The starting design is a nanobody, a single antibody domain, that sits on its target with all three of its CDR loops, the longest of them (CDR3) making the most contacts. The target is a putative toxin of the PIN family, the toxin half of a toxin-antitoxin system from Chloroflexota. Everything said here about structure and binding comes from computer prediction, not from measurement.

Target sequence: MTRAVLDTNVWIGAILRFGAAHQLYLRAEAGDYTAVASHPILHEIVRTLRAYFNLPDESTYEWWLRLVGLCDVIQVTSLLNVVERDPDDNKFIECALDGHCKYVVSQDGDLLELGSYAGIQIIKLGRFLRLLESAS
Starting nanobody: EVQLLESGGGLVQPGGSLRLSCAASGRTSNIVIMAWFRQAPGKERELVSEIYGNGGTNYADSVKGRFTISRDNSKNTLYLQMNSLKPEDTAVYYCNAVTLWLIIRSEYWGQGTLVTVSS

Predicted structure:
């Protein structure tokens, strides 16, 4: 089973928009891949929903419950400094490393510029969606 | 359910300006994103600009510095101020809204308003 970490902005698009990011949400629900997450990633998602999109607390809580149930939520012990221009982005690589993921899925230039780390490939959401389509 | 009605389209010369409006009605309290999209003849619909619940905005690169999205919450109306218009801005412009109630999302579209930039 393919294991991948989605960055926060991919999750926000999956939750609030219709398109390729939402297709990744639907495929995780269908069991086509395992979405791996950590508490720092989940907290960033819900903070963004509340603070930037003004979701009510009730809706934000329901999304938190949904994501916790959907994702393989792992405890991260690794501490990396491989994304120097945006240290907050290291959490995605740390989660992928400790979660035994093949992919980190992102549209962020700083993450994409890294390309790979320790066998983990950092790829755009469109490429990941095509990989899932060809494997089914 | 949300209904969206665009207005303000028309014919304008290159370098001119237009202001589009989109009146939202219905269950508007659940709207979390409002946006403008456009579709030129023979092309795919593309995002022009969007505005979020906290007032944050995003713009397509092709319109940055020329277009301004804004919202009047007291009137439930979305605006697009389009300045320095170019022929390539010719398109049908669509108002878009996303609602979220708990985990249920819905997307709504207006019927569109035509903008033609031509000498």
């Amino acid at each position: 089973m393919t294991r991948a970490v989605l960055d926060t902005n991919v999750w926000i698009g999956a939750i609030l928009r219709f398109g390729a990011a939402h297709q990744l949400y639907l495929r995780a629900e269908a069991g086509d891949y395992t979405a791996v997450a950590s508490h720092p990633i989940l907290h960033e998602i819900v903070r963004t929903l509340r603070a930037y999109f003004n979701l009510p607390d009730e809706s934000t809580y329901e999304w938190w419950l949904r994501l916790v149930g959907l994702c393989d939520v792992i405890q991260v012990t690794s501490l990396l400094n491989v994304v120097e221009r945006d240290p907050d982005d290291n959490k995605f690589i740390e989660c992928a490393l400790d979660g035994h993921c093949k992919y980190v899925v992102s549209q962020d230039g700083d993450l994409l510029e890294l390309g790979s780390y320790a066998g983990i490939q950092i790829i755009k959401l469109g490429r990941f969606l095509r990989l899932l389509e060809s494997a089914s | 359910e949300v209904q969206l009605l665009e207005s303000g389209g028309g014919l304008v010369q290159p370098g001119g300006s237009l202001r589009l409006s989109c009146a939202a009605s219905g269950r508007t309290s659940n709207i979390v994103i409002m946006a403008w999209f456009r579709q030129a003849p023979g092309k795919e619909r593309e995002l022009v600009s969007e505005i979020y619940g906290n007032g944050g905005t995003n713009y397509a690169d092709s319109v940055k510095g020329r277009f301004t999205i804004s919202r009047d919450n007291s009137k439930n109306t979305l605006y697009l101020q389009m300045n320095s218009l170019k022929p390539e801005d010719t398109a049908v412009y669509y108002c878009n809204a996303v609602t979220l109630w708990l985990i249920i999302r819905s997307e709504y579209w207006g019927q569109g308003t035509l903008v033609t930039v031509s000498s």

Residues are numbered sequentially along each chain. The target's site has two helical stretches, A14 to L16 and A51 to F53, the loop residues R17, F18, N54 and L55, and a further helical face running from E58 to R66, with H22 nearby. In the binder, CDR1 places V32 on target L55, and I33 on target L16, R17 and F53. In CDR2, E50 forms a salt bridge with target R17, while Y52, G53 and N54 line up along target Y52, F53 and N54. In CDR3, V98 and N96 meet target R17, L100 meets L55, L102 and I103 cover E58, E62 and W63, R105 reaches into the A14 to F18 stretch and H22, and E107 rests on F18.

This starting design is the first baseline. A mutation joins the baseline only if the variant is predicted to bind better.

## N30D

What does a negative charge do at N30, in CDR1? The predicted effect is neutral, and the baseline stays. Neither N30 nor D30 holds a steady contact with the target, so the new charge probably has too little nearby to act on.

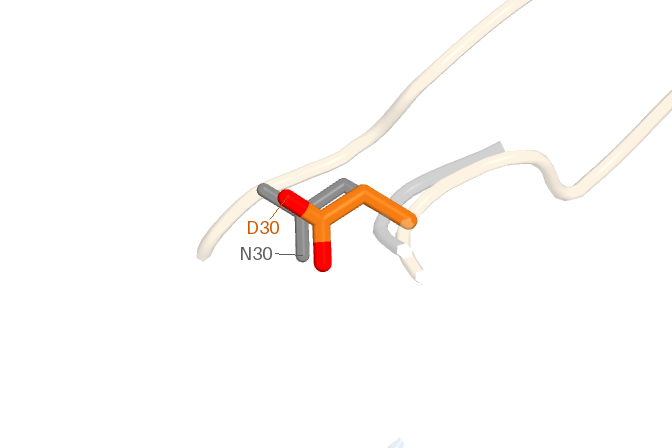
Close-up of N30D, with the old side chain in gray and the new one in orange; no target residue is close enough to be drawn. Throughout, dashed lines are the polar contacts of just the one model drawn; the description keeps to bonds found in a majority of the models.

## V98Y

Can V98, in CDR3, become a large aromatic? V98Y is predicted to bind worse and is set aside. V98 lies against target R17; with Y98 the model no longer settles on a trustworthy placement. The likely reason is size, since tyrosine needs far more room than valine.

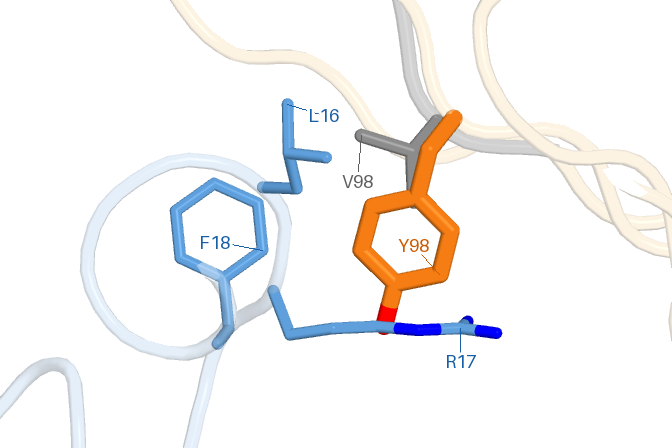
V98Y beside target residues L16, R17 and F18.

## L102I

Does it matter which branched aliphatic sits at 102, in CDR3? For L102I the predicted effect is nil, and L102 remains. I102 keeps its backbone H-bonds to target S59 and W63 and its contact with E62, losing only the one with E58. The two side chains are alike in size and greasiness, which probably explains the tie.

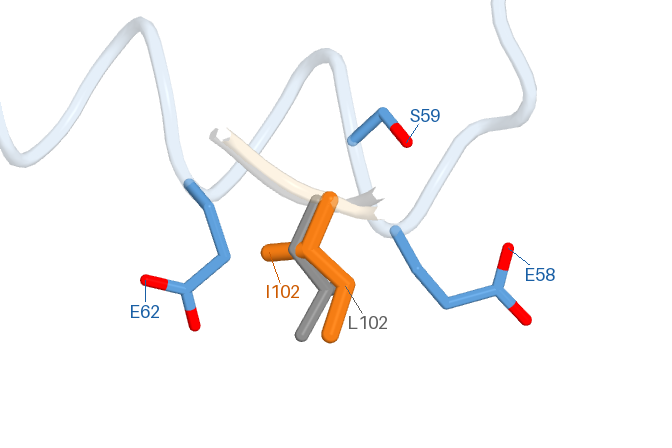
L102I beside target residues E58, S59 and E62.

## I33D

What if I33, in CDR1, turns from greasy to acidic? The predicted effect of I33D is strongly negative, so I33 stays. The isoleucine rests on target L16, R17 and F53, whereas D33 leaves the model without a reliable pose. R17 might welcome an acid, but a charge set against L16 and F53 is probably costly.

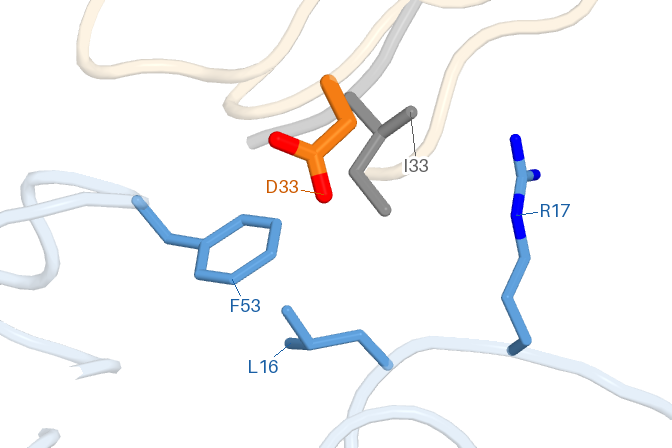
I33D laid onto the earlier design's pose, beside target residues L16, R17 and F53.

## I103L

And if I103, in CDR3, becomes its isomer leucine? I103L is predicted to bind better, and L103 enters the baseline. I103 touches target E62 and W63; L103 holds both and adds R66, while the neighboring W101 picks up P56 and E58. Leucine's different branching may allow the longer reach, though the contacts cannot show which gain matters.

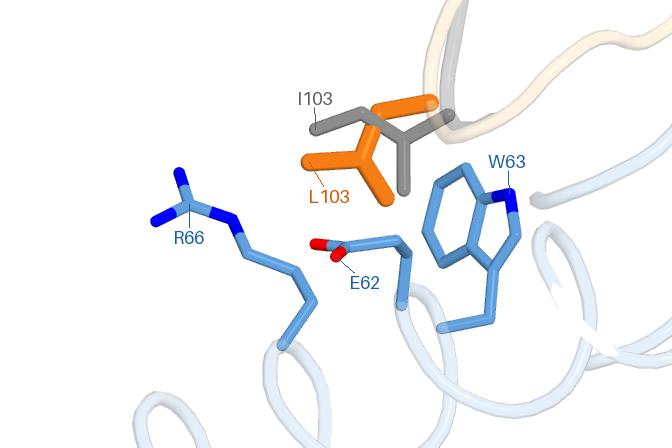
I103L beside target residues E62, W63 and R66.

## N54Y

Is there room for an aromatic at the binder's N54, in CDR2? N54Y is predicted to bind worse, and the baseline keeps N54. The asparagine packs on target Y52 and pairs with it backbone to backbone. Y54 gives up both, turning to target A51 and N54, and although binder G53 picks up a backbone pairing with target Y52, it loses its own H-bond to target N54. Tyrosine is probably too bulky for this close backbone pairing.

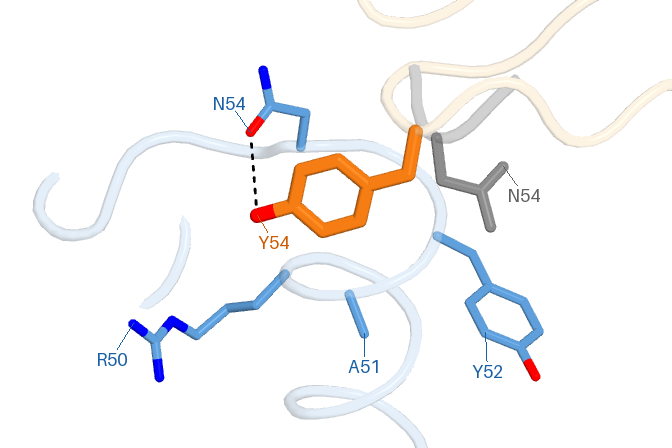
N54Y beside target residues R50, A51, Y52 and N54.

## L103F

With leucine now at 103, would a larger, aromatic side chain serve as well? L103F is predicted to bind much worse, and L103 stays. The leucine's contacts with target E62, W63 and R66 have no dependable counterpart, because the model finds no firm pose for F103. The ring's extra bulk may be the problem.

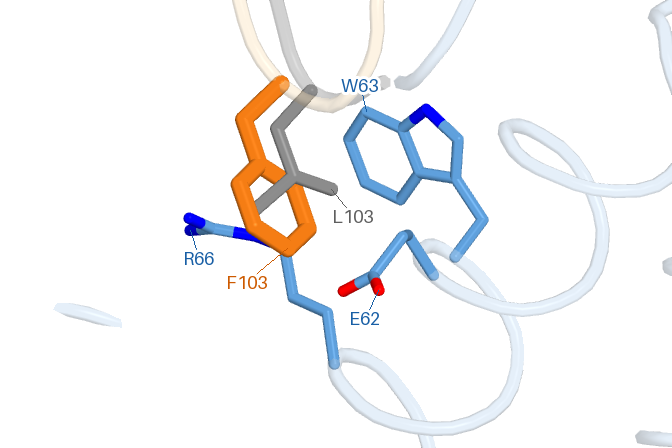
L103F beside target residues E62, W63 and R66.

## G56N

Could G56, in CDR2, do more if it had a side chain? The predicted effect of G56N is neutral, and G56 remains. The glycine only grazes target Y52; N56 packs against it, and binder G53 gains a backbone pairing with the same residue. Touching more of the target evidently need not improve the prediction, perhaps because this spot is at the margin.

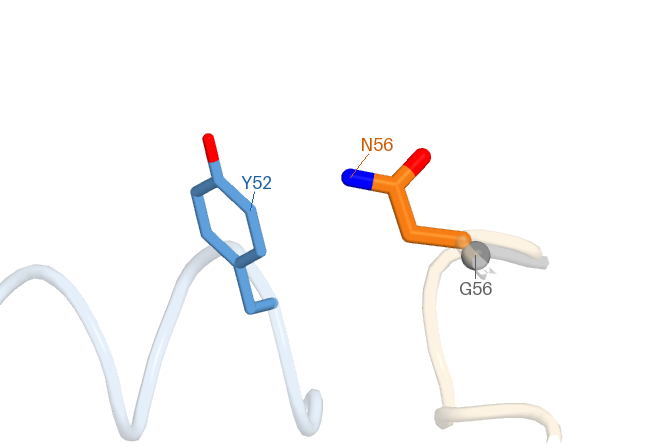
G56N beside target residue Y52.

## E107Q

What happens when E107, at the end of CDR3, loses its charge but keeps its shape? E107Q is predicted to bind better, and Q107 joins L103 in the baseline. That is surprising on paper: E107 has a salt bridge with target R17, and Q107 gives it up, keeping only the contact with F18. R105 also loses an H-bond to the backbone of A14. L100 gains L16, but the contacts do not really explain the improvement.

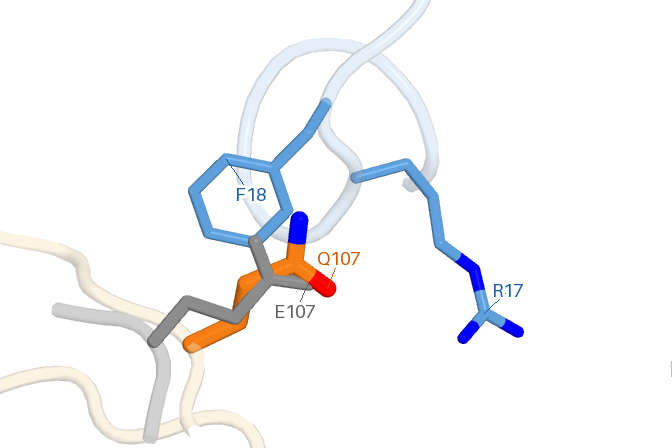
E107Q beside target residues R17 and F18.

## L100F

Does L100, in the middle of CDR3, gain from becoming aromatic? L100F is predicted to bind much worse, so L100 stays. Yet F100 touches more than leucine did, adding target I15 and W63 to L16 and L55. Its neighbors pay: W101 lets go of P56 and E58, and L102 loses its backbone H-bond to W63. The larger ring probably crowds the loop.

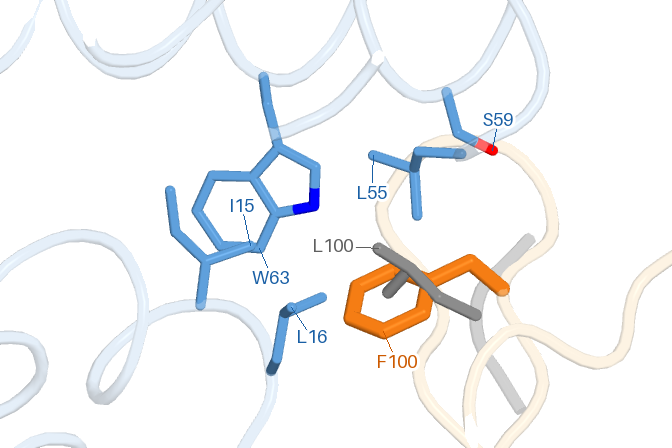
L100F beside target residues I15, L16, L55, S59 and W63.

## L103F, now alongside Q107

Does the same mutation behave differently once Q107 is in place? This time the predicted effect of L103F is neutral, and L103 stays. F103 meets the same target residues as leucine, E62, W63 and R66, while W101 loses P56 and E58. The baseline differs from the earlier one only by Q107, so the verdict on phenylalanine depends on its surroundings, though the contacts do not say how.

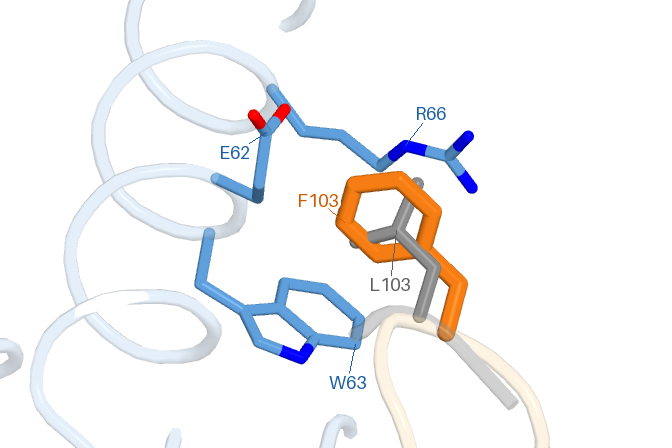
L103F in the Q107 baseline, beside target residues E62, W63 and R66.

## N54Q

If tyrosine is a large change at N54, what about glutamine, the same chemistry one carbon longer? N54Q is predicted to bind worse, and N54 stays. Q54 still packs on target Y52 and adds A51 and N54, but the backbone pairing with Y52 disappears, as it did with tyrosine. Even modest extra length probably disturbs it.

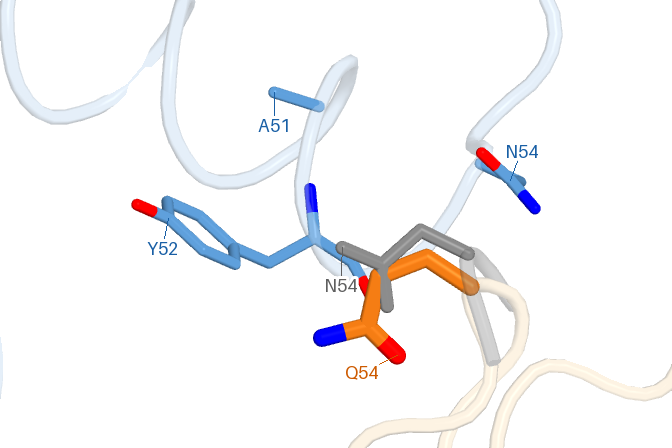
N54Q beside target residues A51, Y52 and N54.

## Q107V

Does position 107 need a polar group at all? Q107V is predicted to bind much worse, and Q107 remains. V107 still rests on target F18, though V98 loses its own contact there. Glutamine's polarity is what valine most obviously lacks, so that is the likelier loss.

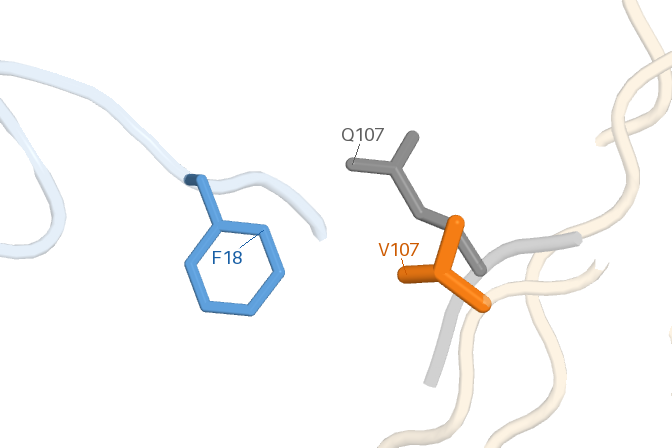
Q107V beside target residue F18.

## E50R

What if the charge at E50, in CDR2, is reversed? The predicted effect of E50R is strongly negative, and E50 stays. The glutamate forms a salt bridge with target R17; with R50, no pose can be trusted. Two positive charges would be expected to repel.

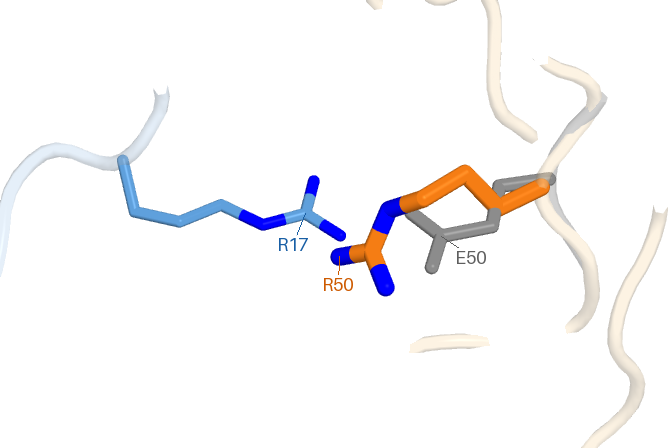
E50R laid onto the earlier design's pose, beside target residue R17.

## L102Y

Isoleucine has been tried at 102; how does tyrosine fare? The predicted effect of L102Y is neutral, and L102 stays. Y102 keeps every contact leucine had: E58, E62 and the backbone H-bonds to S59 and W63. W101 loses P56 and E58, but L100 gains W63. Much of this position's role probably lies in its backbone, which the mutation leaves intact.

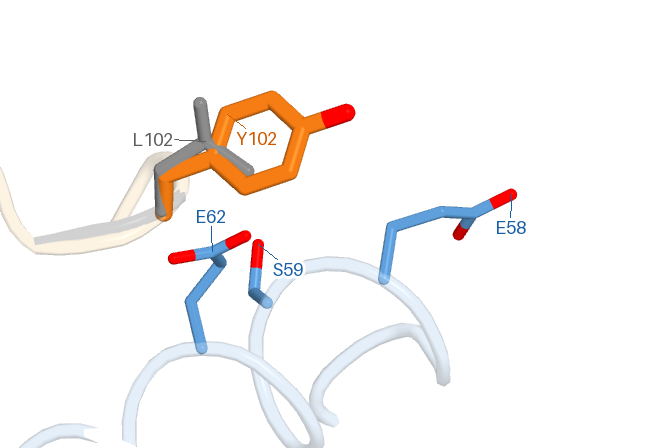
L102Y beside target residues E58, S59 and E62.

## W101Y

Can W101, in CDR3, give way to a smaller aromatic? W101Y is predicted to bind better, and Y101 enters the baseline. The tryptophan packs on target P56 and E58, while Y101 merely grazes E58 and S59. With less contact and a better prediction, the gain is not explained by what touches the target.

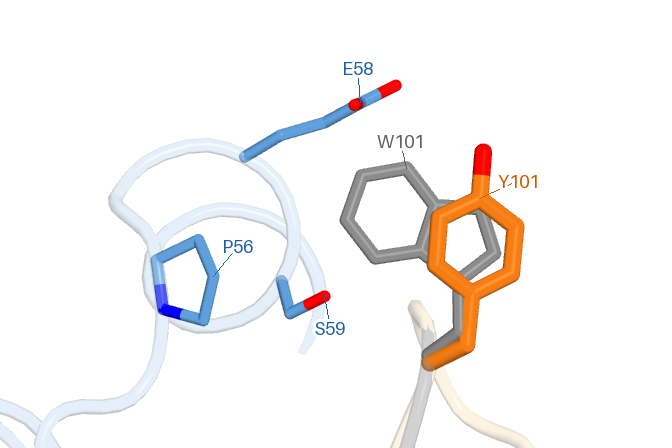
W101Y beside target residues P56, E58 and S59.

## L100V

Phenylalanine has been tried at L100; what about something smaller than leucine? L100V is predicted to bind better, and V100 joins the baseline. V100 keeps target L55 but drops L16 and W63. Meanwhile V32 gains L55, and R105 gains H-bonds to the backbone of A14 and I15. The slimmer side chain may relieve crowding in the loop.

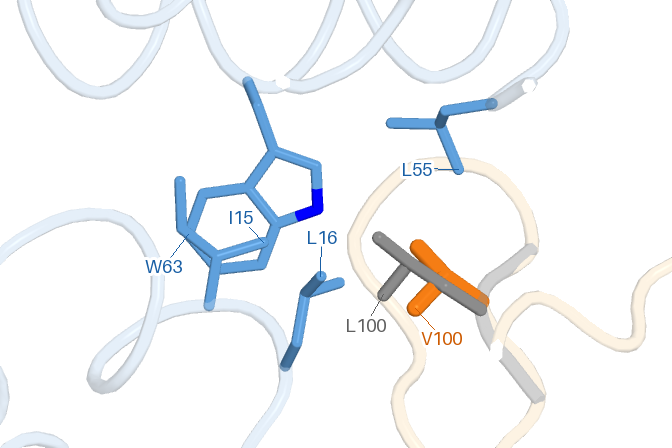
L100V beside target residues I15, L16, L55 and W63.

## R105M

Can a long, uncharged side chain stand in for R105, in CDR3? R105M is predicted to bind worse, and R105 stays. The arginine H-bonds to H22 and to the backbone of A14, I15 and R17. M105 still packs on L16, R17, F18 and H22 but makes none of those H-bonds, a loss that probably outweighs the contact it keeps.

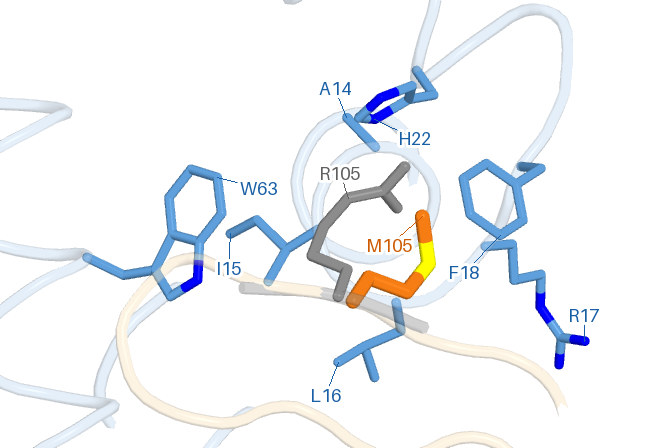
R105M beside target residues A14, I15, L16, R17, F18, H22 and W63.

## What this target wants from a binder

The best design carries L100V/W101Y/I103L/E107Q and is predicted to bind much better than the starting nanobody, with a confidently modelled interface.

Final nanobody: EVQLLESGGGLVQPGGSLRLSCAASGRTSNIVIMAWFRQAPGKERELVSEIYGNGGTNYADSVKGRFTISRDNSKNTLYLQMNSLKPEDTAVYYCNAVTVYLLIRSQYWGQGTLVTVSS

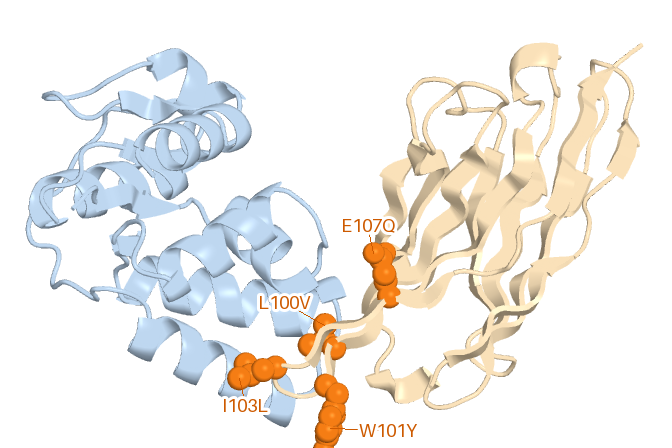
The whole final complex, with the target in pale blue, the binder in pale orange and the side chains that differ from the start as orange spheres.

The predictions favor a binder that answers target R17 with an acid at position 50 and keeps position 33 greasy against L16 and F53. At 54 they favor a compact asparagine, since both longer replacements lose the backbone pairing with target Y52. Arginine at 105 earns its place through H-bonds that methionine cannot make.

Along the middle of CDR3, restraint pays. Valine is favored at 100 over leucine, and phenylalanine fares badly there; tyrosine is favored over tryptophan at 101. Leucine suits 103, where phenylalanine's standing shifts with the baseline. Position 102 tolerates isoleucine and tyrosine alike, as long as its backbone H-bonds survive. At 107, neutral but polar glutamine beats both glutamate and valine, for reasons the contacts leave partly open.

What to avoid, then, is bulk at 98 and 100, an acid at 33 and a positive charge at 50. Nor should contacts simply be counted: several variants touch more of the target without any predicted benefit, and W101Y touches less and is predicted to do better.